The target is a LysR family transcriptional regulator from Pseudomonadota.

Target sequence: MDIVDELKAFVATARTGSFTAGAEQLGVSNRLTSKYVAELEARLGARLLQRTTRKVGLAPGGEDLLARAPAVLDG

Starting nanobody, numbered sequentially along the chain: QVQLVESGGALVQPGGSLRLSCAASGFTDDIYVMRWYRQAPGKEREWVAGMLYIVGFTSYEDSVKGRFTISRDDARNTVYLQMNSLKPEDTAVYYCNVDSSGDYWGQGTQVTVSS

Co-folded model of the target and the binder:
């Protein structure tokens, strides 16, 4: 599994607040987007997203990673 | 080929400190995760800390948070694990791991915390 794809999925989901909107931005399925984020969380040993009944938010590790990730992905 | 060599393991008293080093060579990937694992005798290897290397994102297992700090020195191509306030339950062989285009492990370094 490609760490770059996993990181892109995390950022898209975090910025849009939704797996559906994030998956649309990436041009992939909701299932694949969710799988990528789960694999990134496992790889890093950290919870990055918090799922509530209506939306996807950031766990503290996710706030930290989101602050750092655009420099790598945009470059 | 990625090669990882750990060093710095020692015998220390409870409350003491150690810094482990993991010297890495052969990296070709820009984005990878560096991790520390440990294994006590008769137990499974367990994750301790990790770093998404290029951005410096760090994470820690709950029992070591506030006591252990993972860091890096790009000039020396080396990752460190600073271990403070050591406890007998921290006794283990500590392994460096790189998760990239492959999964790479060092040979381990023994840390013993004993009163």
């Amino acid at each position: 599994m490609d760490i770059v794809d996993e990181l892109k999925a995390f950022v898209a989901t975090a910025r849009t607040g939704s797996f559906t909107a994030g998956a649309e931005q990436l041009g992939v399925s909701n299932r694949l987007t969710s799988k990528y984020v789960a694999e990134l969380e496992a790889r890093l040993g950290a919870r990055l997203l918090q799922r509530t009944t209506r939306k996807v938010g950031l766990a503290p590790g996710g706030e930290d990673l989101l602050a750092r990730a655009p420099a790598v992905l945009d470059g | 080929q990625v090669q990882l060599v750990e060093s710095g393991g020692a015998l220390v008293q409870p409350g003491g400190s150690l810094r482990l080093s993991c010297a890495a060579s052969g990296f070709t990937d820009d984005i990878y995760v560096m991790r520390w694992y440990r294994q006590a005798p008769g137990k499974e290897r367990e994750w301790v800390a990790g770093m998404l290397y290029i951005v410096g994102f760090t994470s820690y297992e709950d029992s070591v948070k506030g006591r252990f700090t993972i860091s890096r020195d790009d000039a020396r191509n080396t990752v460190y694990l600073q271990m403070n306030s050591l406890k007998p339950e921290d006794t283990a062989v500590y392994y460096c791991n790189v998760d990239s285009s492959g999964d790479y492990w060092g040979q381990g370094t023994q840390v013993t915390v004993s009163s």

All structures and binding outcomes here are computed predictions, not measurements.

The first trial gives the binder methionine in place of Ile31, phenylalanine in place of Leu52 and glutamate in place of Ser59. It ranks far worse, so the starting design remains the template, the best design so far. No reliable complex emerges, perhaps because the swaps disturb Ile31's packing against target Ile3 and Val72, or Ser59's hydrogen bond to the backbone of target Leu44.

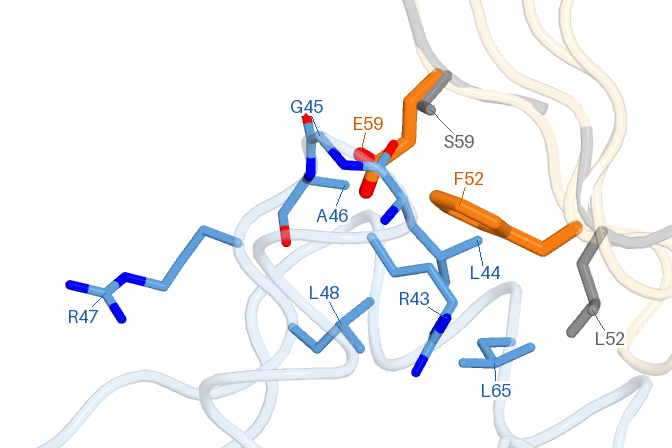
Phenylalanine in place of Leu52 and glutamate in place of Ser59 are overlaid on the template's pose near target Leu44 and Leu65, with old side chains gray, new ones orange and target residues blue. In every panel, a dashed line is a polar contact in that particular model; the text counts only contacts that most of the models share.

Arginine in place of Ile31, leucine in place of Tyr32, aspartate in place of Leu52 and serine in place of Asp99 bring a large predicted loss. The binder's placement becomes uncertain. Two charges arrive beside hydrophobic target residues, and serine cannot keep Asp99's salt bridge to target Arg43.

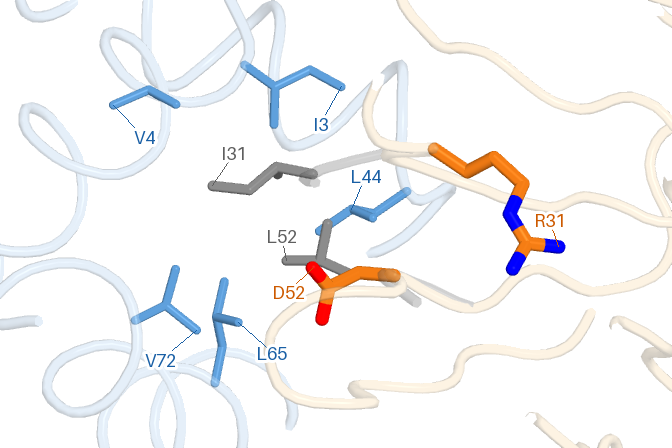
Aspartate in place of Leu52 and arginine in place of Ile31, overlaid near target Ile3, Leu44 and Val72.

CDR2 takes phenylalanine in place of Val55, proline in place of Gly56 and tyrosine in place of Phe57. Predicted affinity falls sharply, with no dependable pose. Phe57 normally lies against target Leu44, Ala46, Gly61, Asp64 and Leu65, where an added hydroxyl may fit poorly. Proline could also distort the loop.

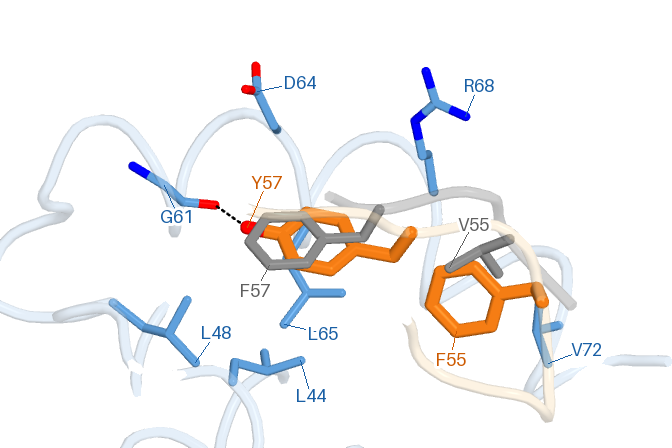
Tyrosine in place of Phe57 and phenylalanine in place of Val55, near target Leu65 and Arg68.

With serine in place of Ile31, leucine in place of Tyr32, lysine in place of Leu52 and leucine in place of Gly56, the modelled interaction gets much weaker. The new contacts are unresolved, but serine offers less hydrophobic surface, and lysine may bury a charge near target Leu44 and Leu65.

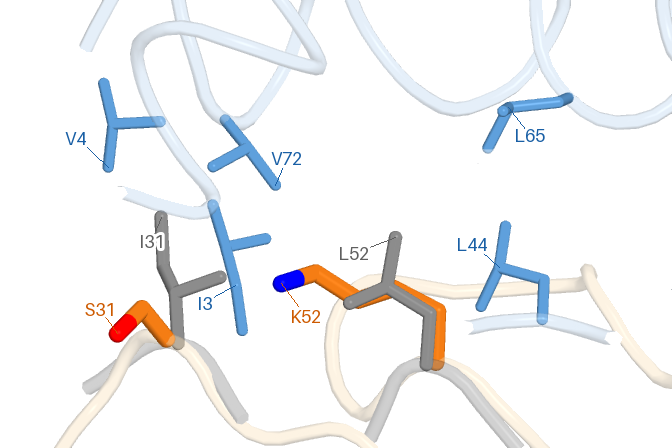
Lysine in place of Leu52 and serine in place of Ile31, overlaid near target Ile3 and Leu65.

Isoleucine in place of Val33, histidine in place of Ile54, glycine in place of Val55 and tyrosine in place of Phe57 rank far worse. The binder finds no convincing position. Among several possible causes, glycine removes the side chain that rests against target Arg68 and Val72.

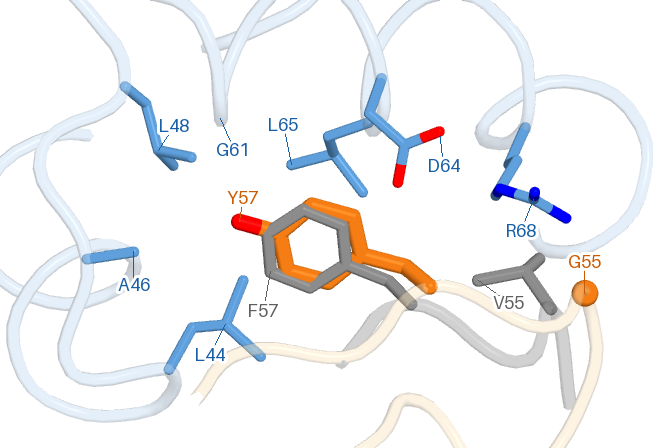
Tyrosine in place of Phe57 and glycine in place of Val55, near target Leu65 and Arg68.

The next trial combines valine in place of Ile54, proline in place of Val55, glycine in place of Ser59 and threonine in place of Asp99. The predicted loss is large and the pose unreliable. Ser59's hydroxyl and Asp99's charge both disappear, while proline may bend the backbone that hydrogen-bonds to target Arg68.

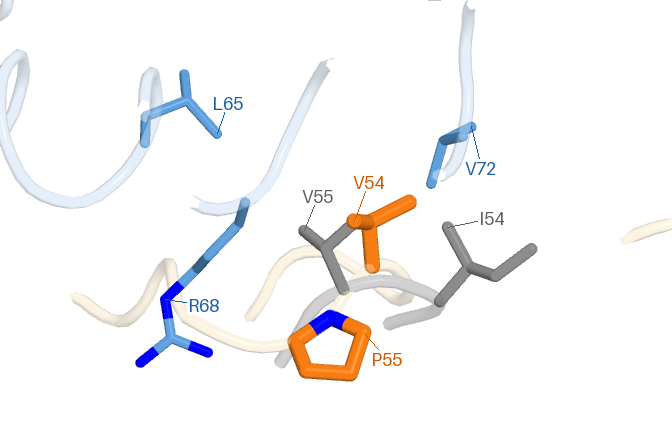
Proline in place of Val55 and valine in place of Ile54, overlaid near target Arg68 and Val72.

Given tryptophan in place of Tyr32, isoleucine in place of Val33 and leucine in place of Phe57, the binder ranks far worse and cannot be placed reliably. Leucine lacks Phe57's broad ring, and isoleucine may fit poorly where Val33 meets target Arg43 and Leu44. Staying hydrophobic is apparently not enough.

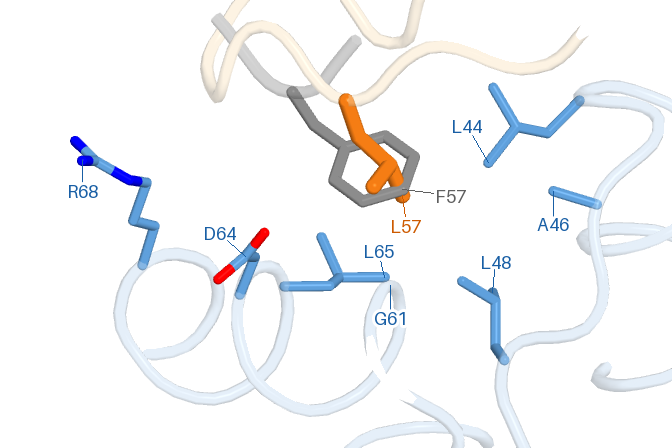
Leucine in place of Phe57, near target Leu44, Gly61 and Leu65.

Asparagine in place of Asp30 and glycine in place of Ser100 yield a predicted gain, and this design becomes the template. Neither old residue holds a steady target contact, nor does Asn30. Gly100 only grazes target Ile3, and binder Ile31 loses its contact with target Val72, so the contacts do not explain the gain.

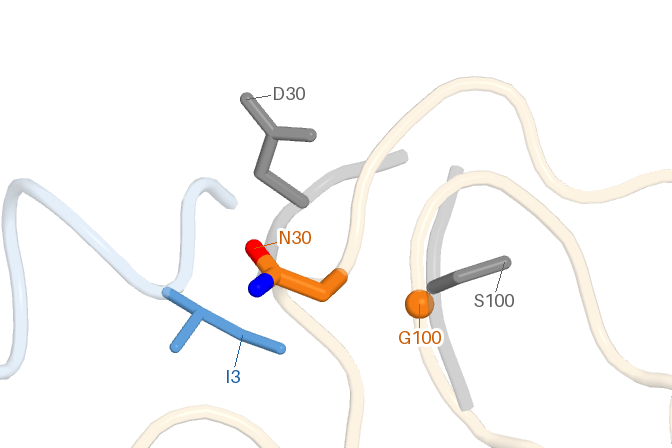
Glycine in place of Ser100 and asparagine in place of Asp30, with target Ile3.

Next come phenylalanine in place of Ile31, alanine in place of Ile54, threonine in place of Val55 and aspartate in place of Ser101. Predicted affinity rises, and all four enter the template. Where Ile31 met target Ile3 and Val4, Phe31 spans Val4 and Val72, bridging two helices. Thr55 keeps valine's contacts and adds target Leu65. Ala54 barely reaches target Val72, and Asp101 has no steady partner. The new packing may explain the gain, though no swap is tested alone.

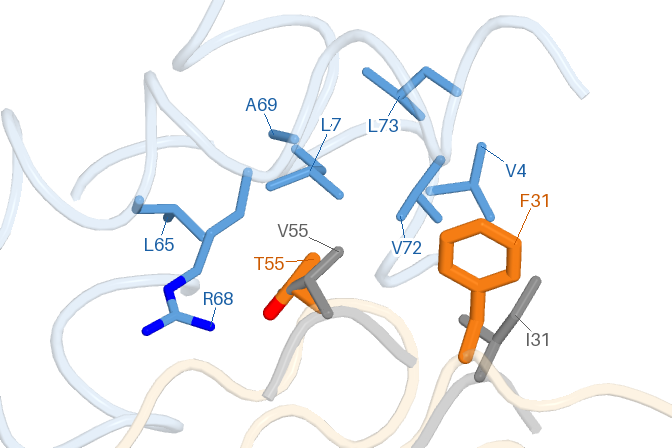
Threonine in place of Val55 and phenylalanine in place of Ile31, near target Val4, Leu65 and Val72.

Histidine in place of Phe31, tyrosine in place of Arg35, glycine in place of Phe57 and glutamine in place of Ser59 make the modelled interaction much weaker. No trustworthy pose remains. Glycine deletes the ring's extensive packing, and the hydrogen bonds from Arg35 and Ser59 to the target backbone are probably disturbed.

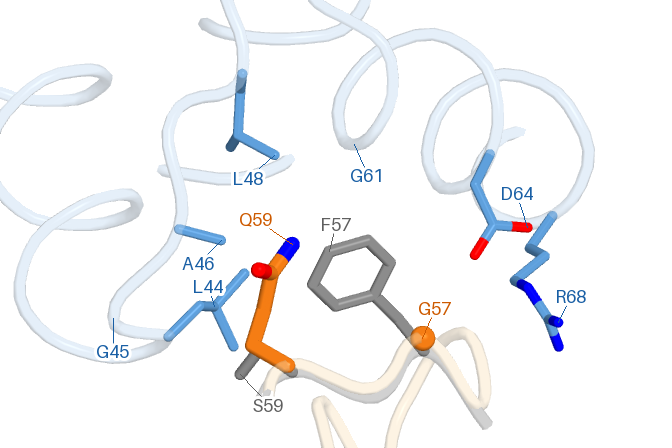
Glycine in place of Phe57 and glutamine in place of Ser59, overlaid near target Leu44 and Ala46.

With methionine in place of Leu52, valine in place of Ala54 and glutamate in place of Phe57, predicted affinity falls steeply. The complex is uncertain, but glutamate would put a negative charge on a largely nonpolar patch beside target Asp64. Leu52's contact with target Leu7 may also suffer.

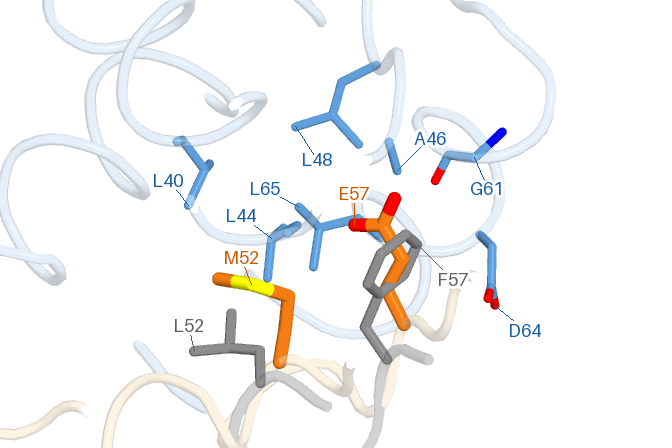
Glutamate in place of Phe57 and methionine in place of Leu52, overlaid near target Leu44 and Asp64.

A trial of leucine in place of Phe31 and valine in place of Thr55 ranks worse. Leu31 still reaches target Val72 but loses Val4. Val55 keeps the backbone hydrogen bond to target Arg68 but loses Leu65. Either reduction in packing could contribute.

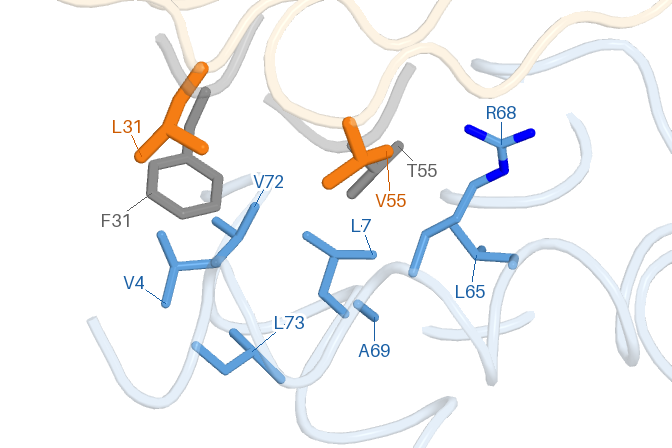
Valine in place of Thr55 and leucine in place of Phe31, near target Val4, Leu65 and Val72.

Isoleucine in place of Tyr53, valine in place of Thr55, serine in place of Gly100 and aspartate in place of Gly102 leave predicted affinity about unchanged, and the template stays. Val55 trades target Leu65 for Ala69, while the other new residues make no lasting contact. Elsewhere, binder Phe31 gains target Leu7, and binder Arg35 loses its hydrogen bond to target Arg43. Valine seems tolerable here, which points to Leu31 in the previous loss, although effects could be cancelling.

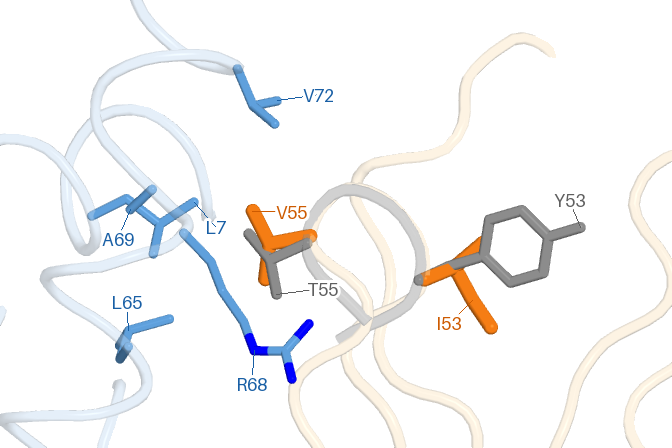
Valine in place of Thr55 and isoleucine in place of Tyr53, with target Leu65, Arg68 and Ala69.

The binder then receives proline in place of Phe31, tyrosine in place of Arg35, isoleucine in place of Gly56 and glycine in place of Phe57. A large predicted loss follows, without a credible pose. Removing both phenylalanines probably strips away much of the hydrophobic interface.

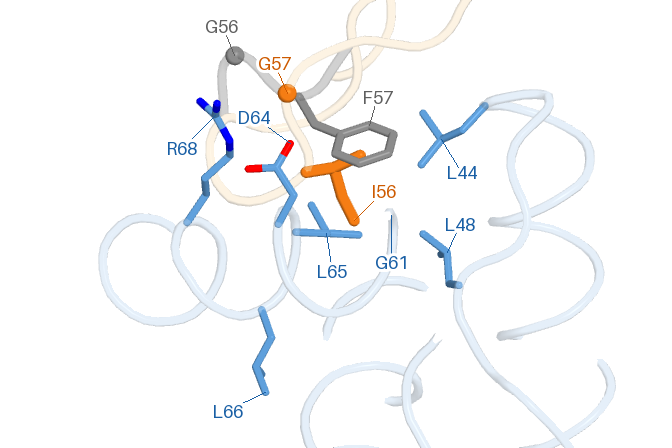
Glycine in place of Phe57 and isoleucine in place of Gly56, overlaid near target Leu65 and Arg68.

Serine in place of Val33, serine in place of Arg35, valine in place of Thr55 and valine in place of Gly56 rank far worse, leaving the contacts unresolved. The short serines may fail to engage target Arg43, and the loop may need Gly56's flexibility. Val55 is a less likely cause, since earlier designs accommodate it.

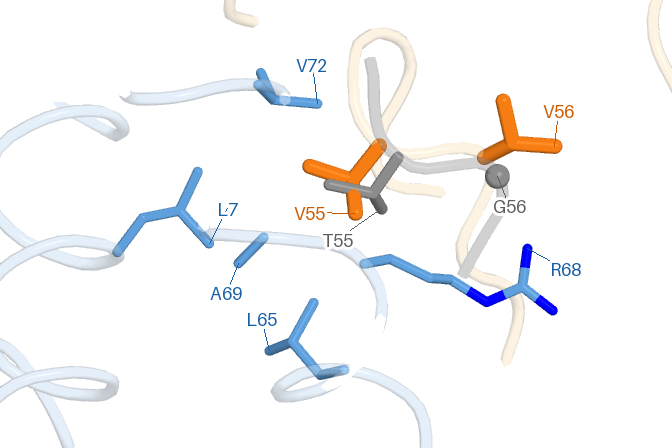
Valine in place of both Thr55 and Gly56, near target Leu65 and Arg68.

With leucine in place of Met34, isoleucine in place of Tyr53 and leucine in place of Gly100, the modelled interaction gets stronger. All three join the template. Positions 34 and 53 have no steady target contact before or after, and position 100 exchanges a faint touch on target Ile3 for one on Arg43. Binder Phe31 gains target Leu7, suggesting an indirect effect on loop shape. That contact also appeared earlier without a gain, so it is at most a partial explanation.

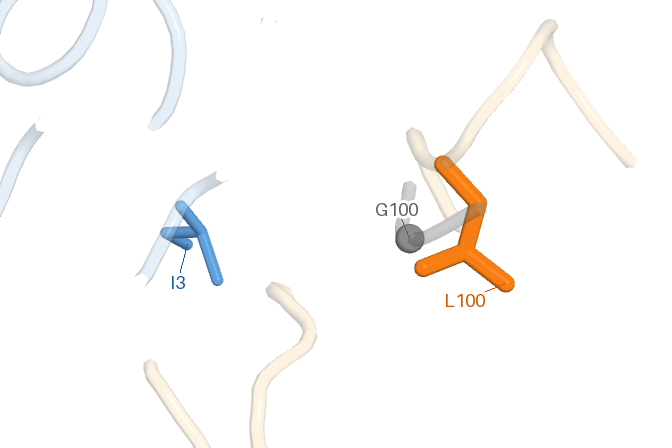
Leucine in place of Gly100, with target Ile3.

Lysine in place of Tyr32, asparagine in place of Val33, isoleucine in place of Leu52 and phenylalanine in place of Ala54 produce a large predicted loss. No clear binding position emerges. Polar asparagine may suit target Leu44 poorly, and isoleucine's different branching could disrupt packing against target Leu7.

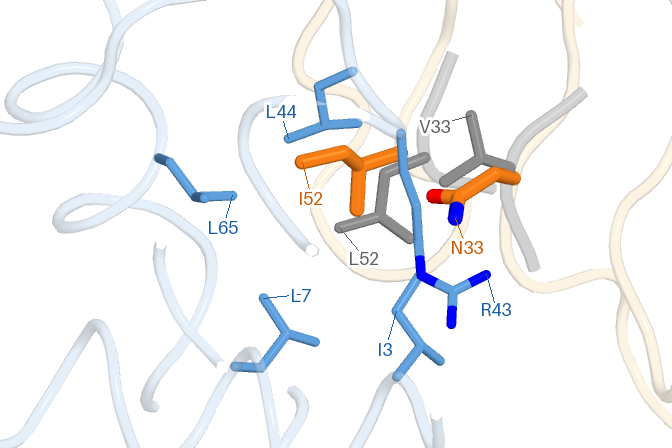
Isoleucine in place of Leu52 and asparagine in place of Val33, overlaid near target Leu7 and Leu44.

Leucine in place of Phe31 and valine in place of Thr55 return on the updated template, and predicted affinity falls. Phe31 covers target Val4, Leu7 and Val72, whereas Leu31 retains only Val72. Val55 again loses target Leu65. The repeat supports the idea that a broad ring suits this patch.

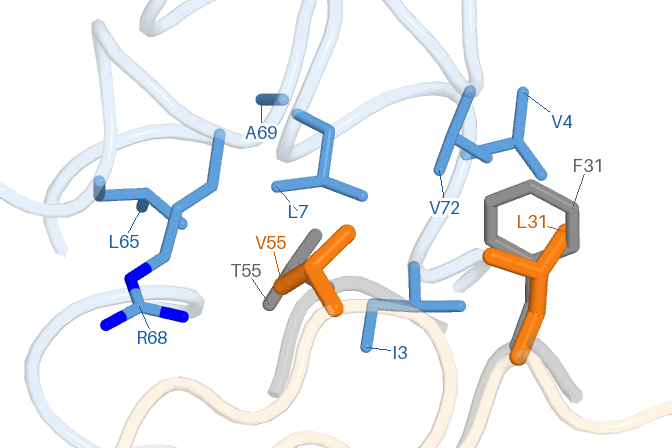
Valine in place of Thr55 and leucine in place of Phe31, near target Val4, Leu7 and Leu65.

The best design overall carries Asn30, Phe31, Leu34, Ile53, Ala54, Thr55, Leu100 and Asp101. It ranks far better than the start, and its interface is predicted with confidence.

Final sequence: QVQLVESGGALVQPGGSLRLSCAASGFTDNFYVLRWYRQAPGKEREWVAGMLIATGFTSYEDSVKGRFTISRDDARNTVYLQMNSLKPEDTAVYYCNVDLDGDYWGQGTQVTVSS

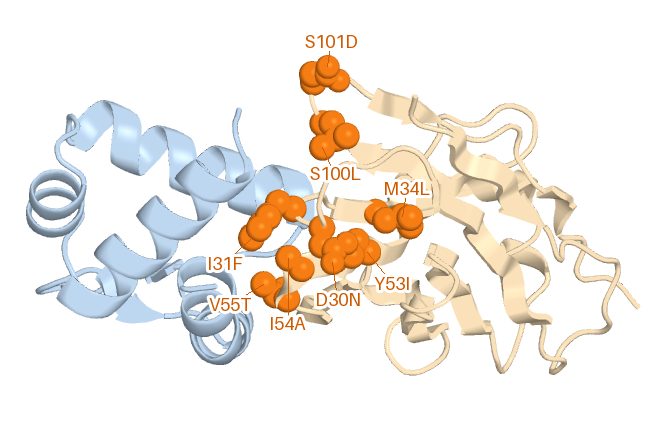
The final complex, with the target pale blue, the binder pale orange and side chains changed from the start as orange spheres.

The predictions favor a binder that covers the target's hydrophobic helix surfaces with two aromatic rings: Phe31 against target Val4, Leu7 and Val72, and Phe57 against target Leu44, Ala46, Gly61, Asp64 and Leu65. Position 55 suits a small branched residue such as threonine, whose backbone hydrogen-bonds to target Arg68. Further packing comes from compact Val33 on target Arg43 and Leu44, Leu52 on target Leu7, and framework Trp47 on target Gly45. The polar anchors are acidic Asp99, paired with target Arg43, and small Ser59, bonded to the backbone of target Leu44.

The predictions argue against removing either ring, placing charges on the hydrophobic patches or replacing Gly56. Every trial that changes binder position 32, 33, 35, 52, 56, 57, 59 or 99 ranks far worse, though always with several swaps together, so none is shown to be individually essential. Peripheral positions such as 30, 34, 53, 100 and 101 appear to leave more room for change.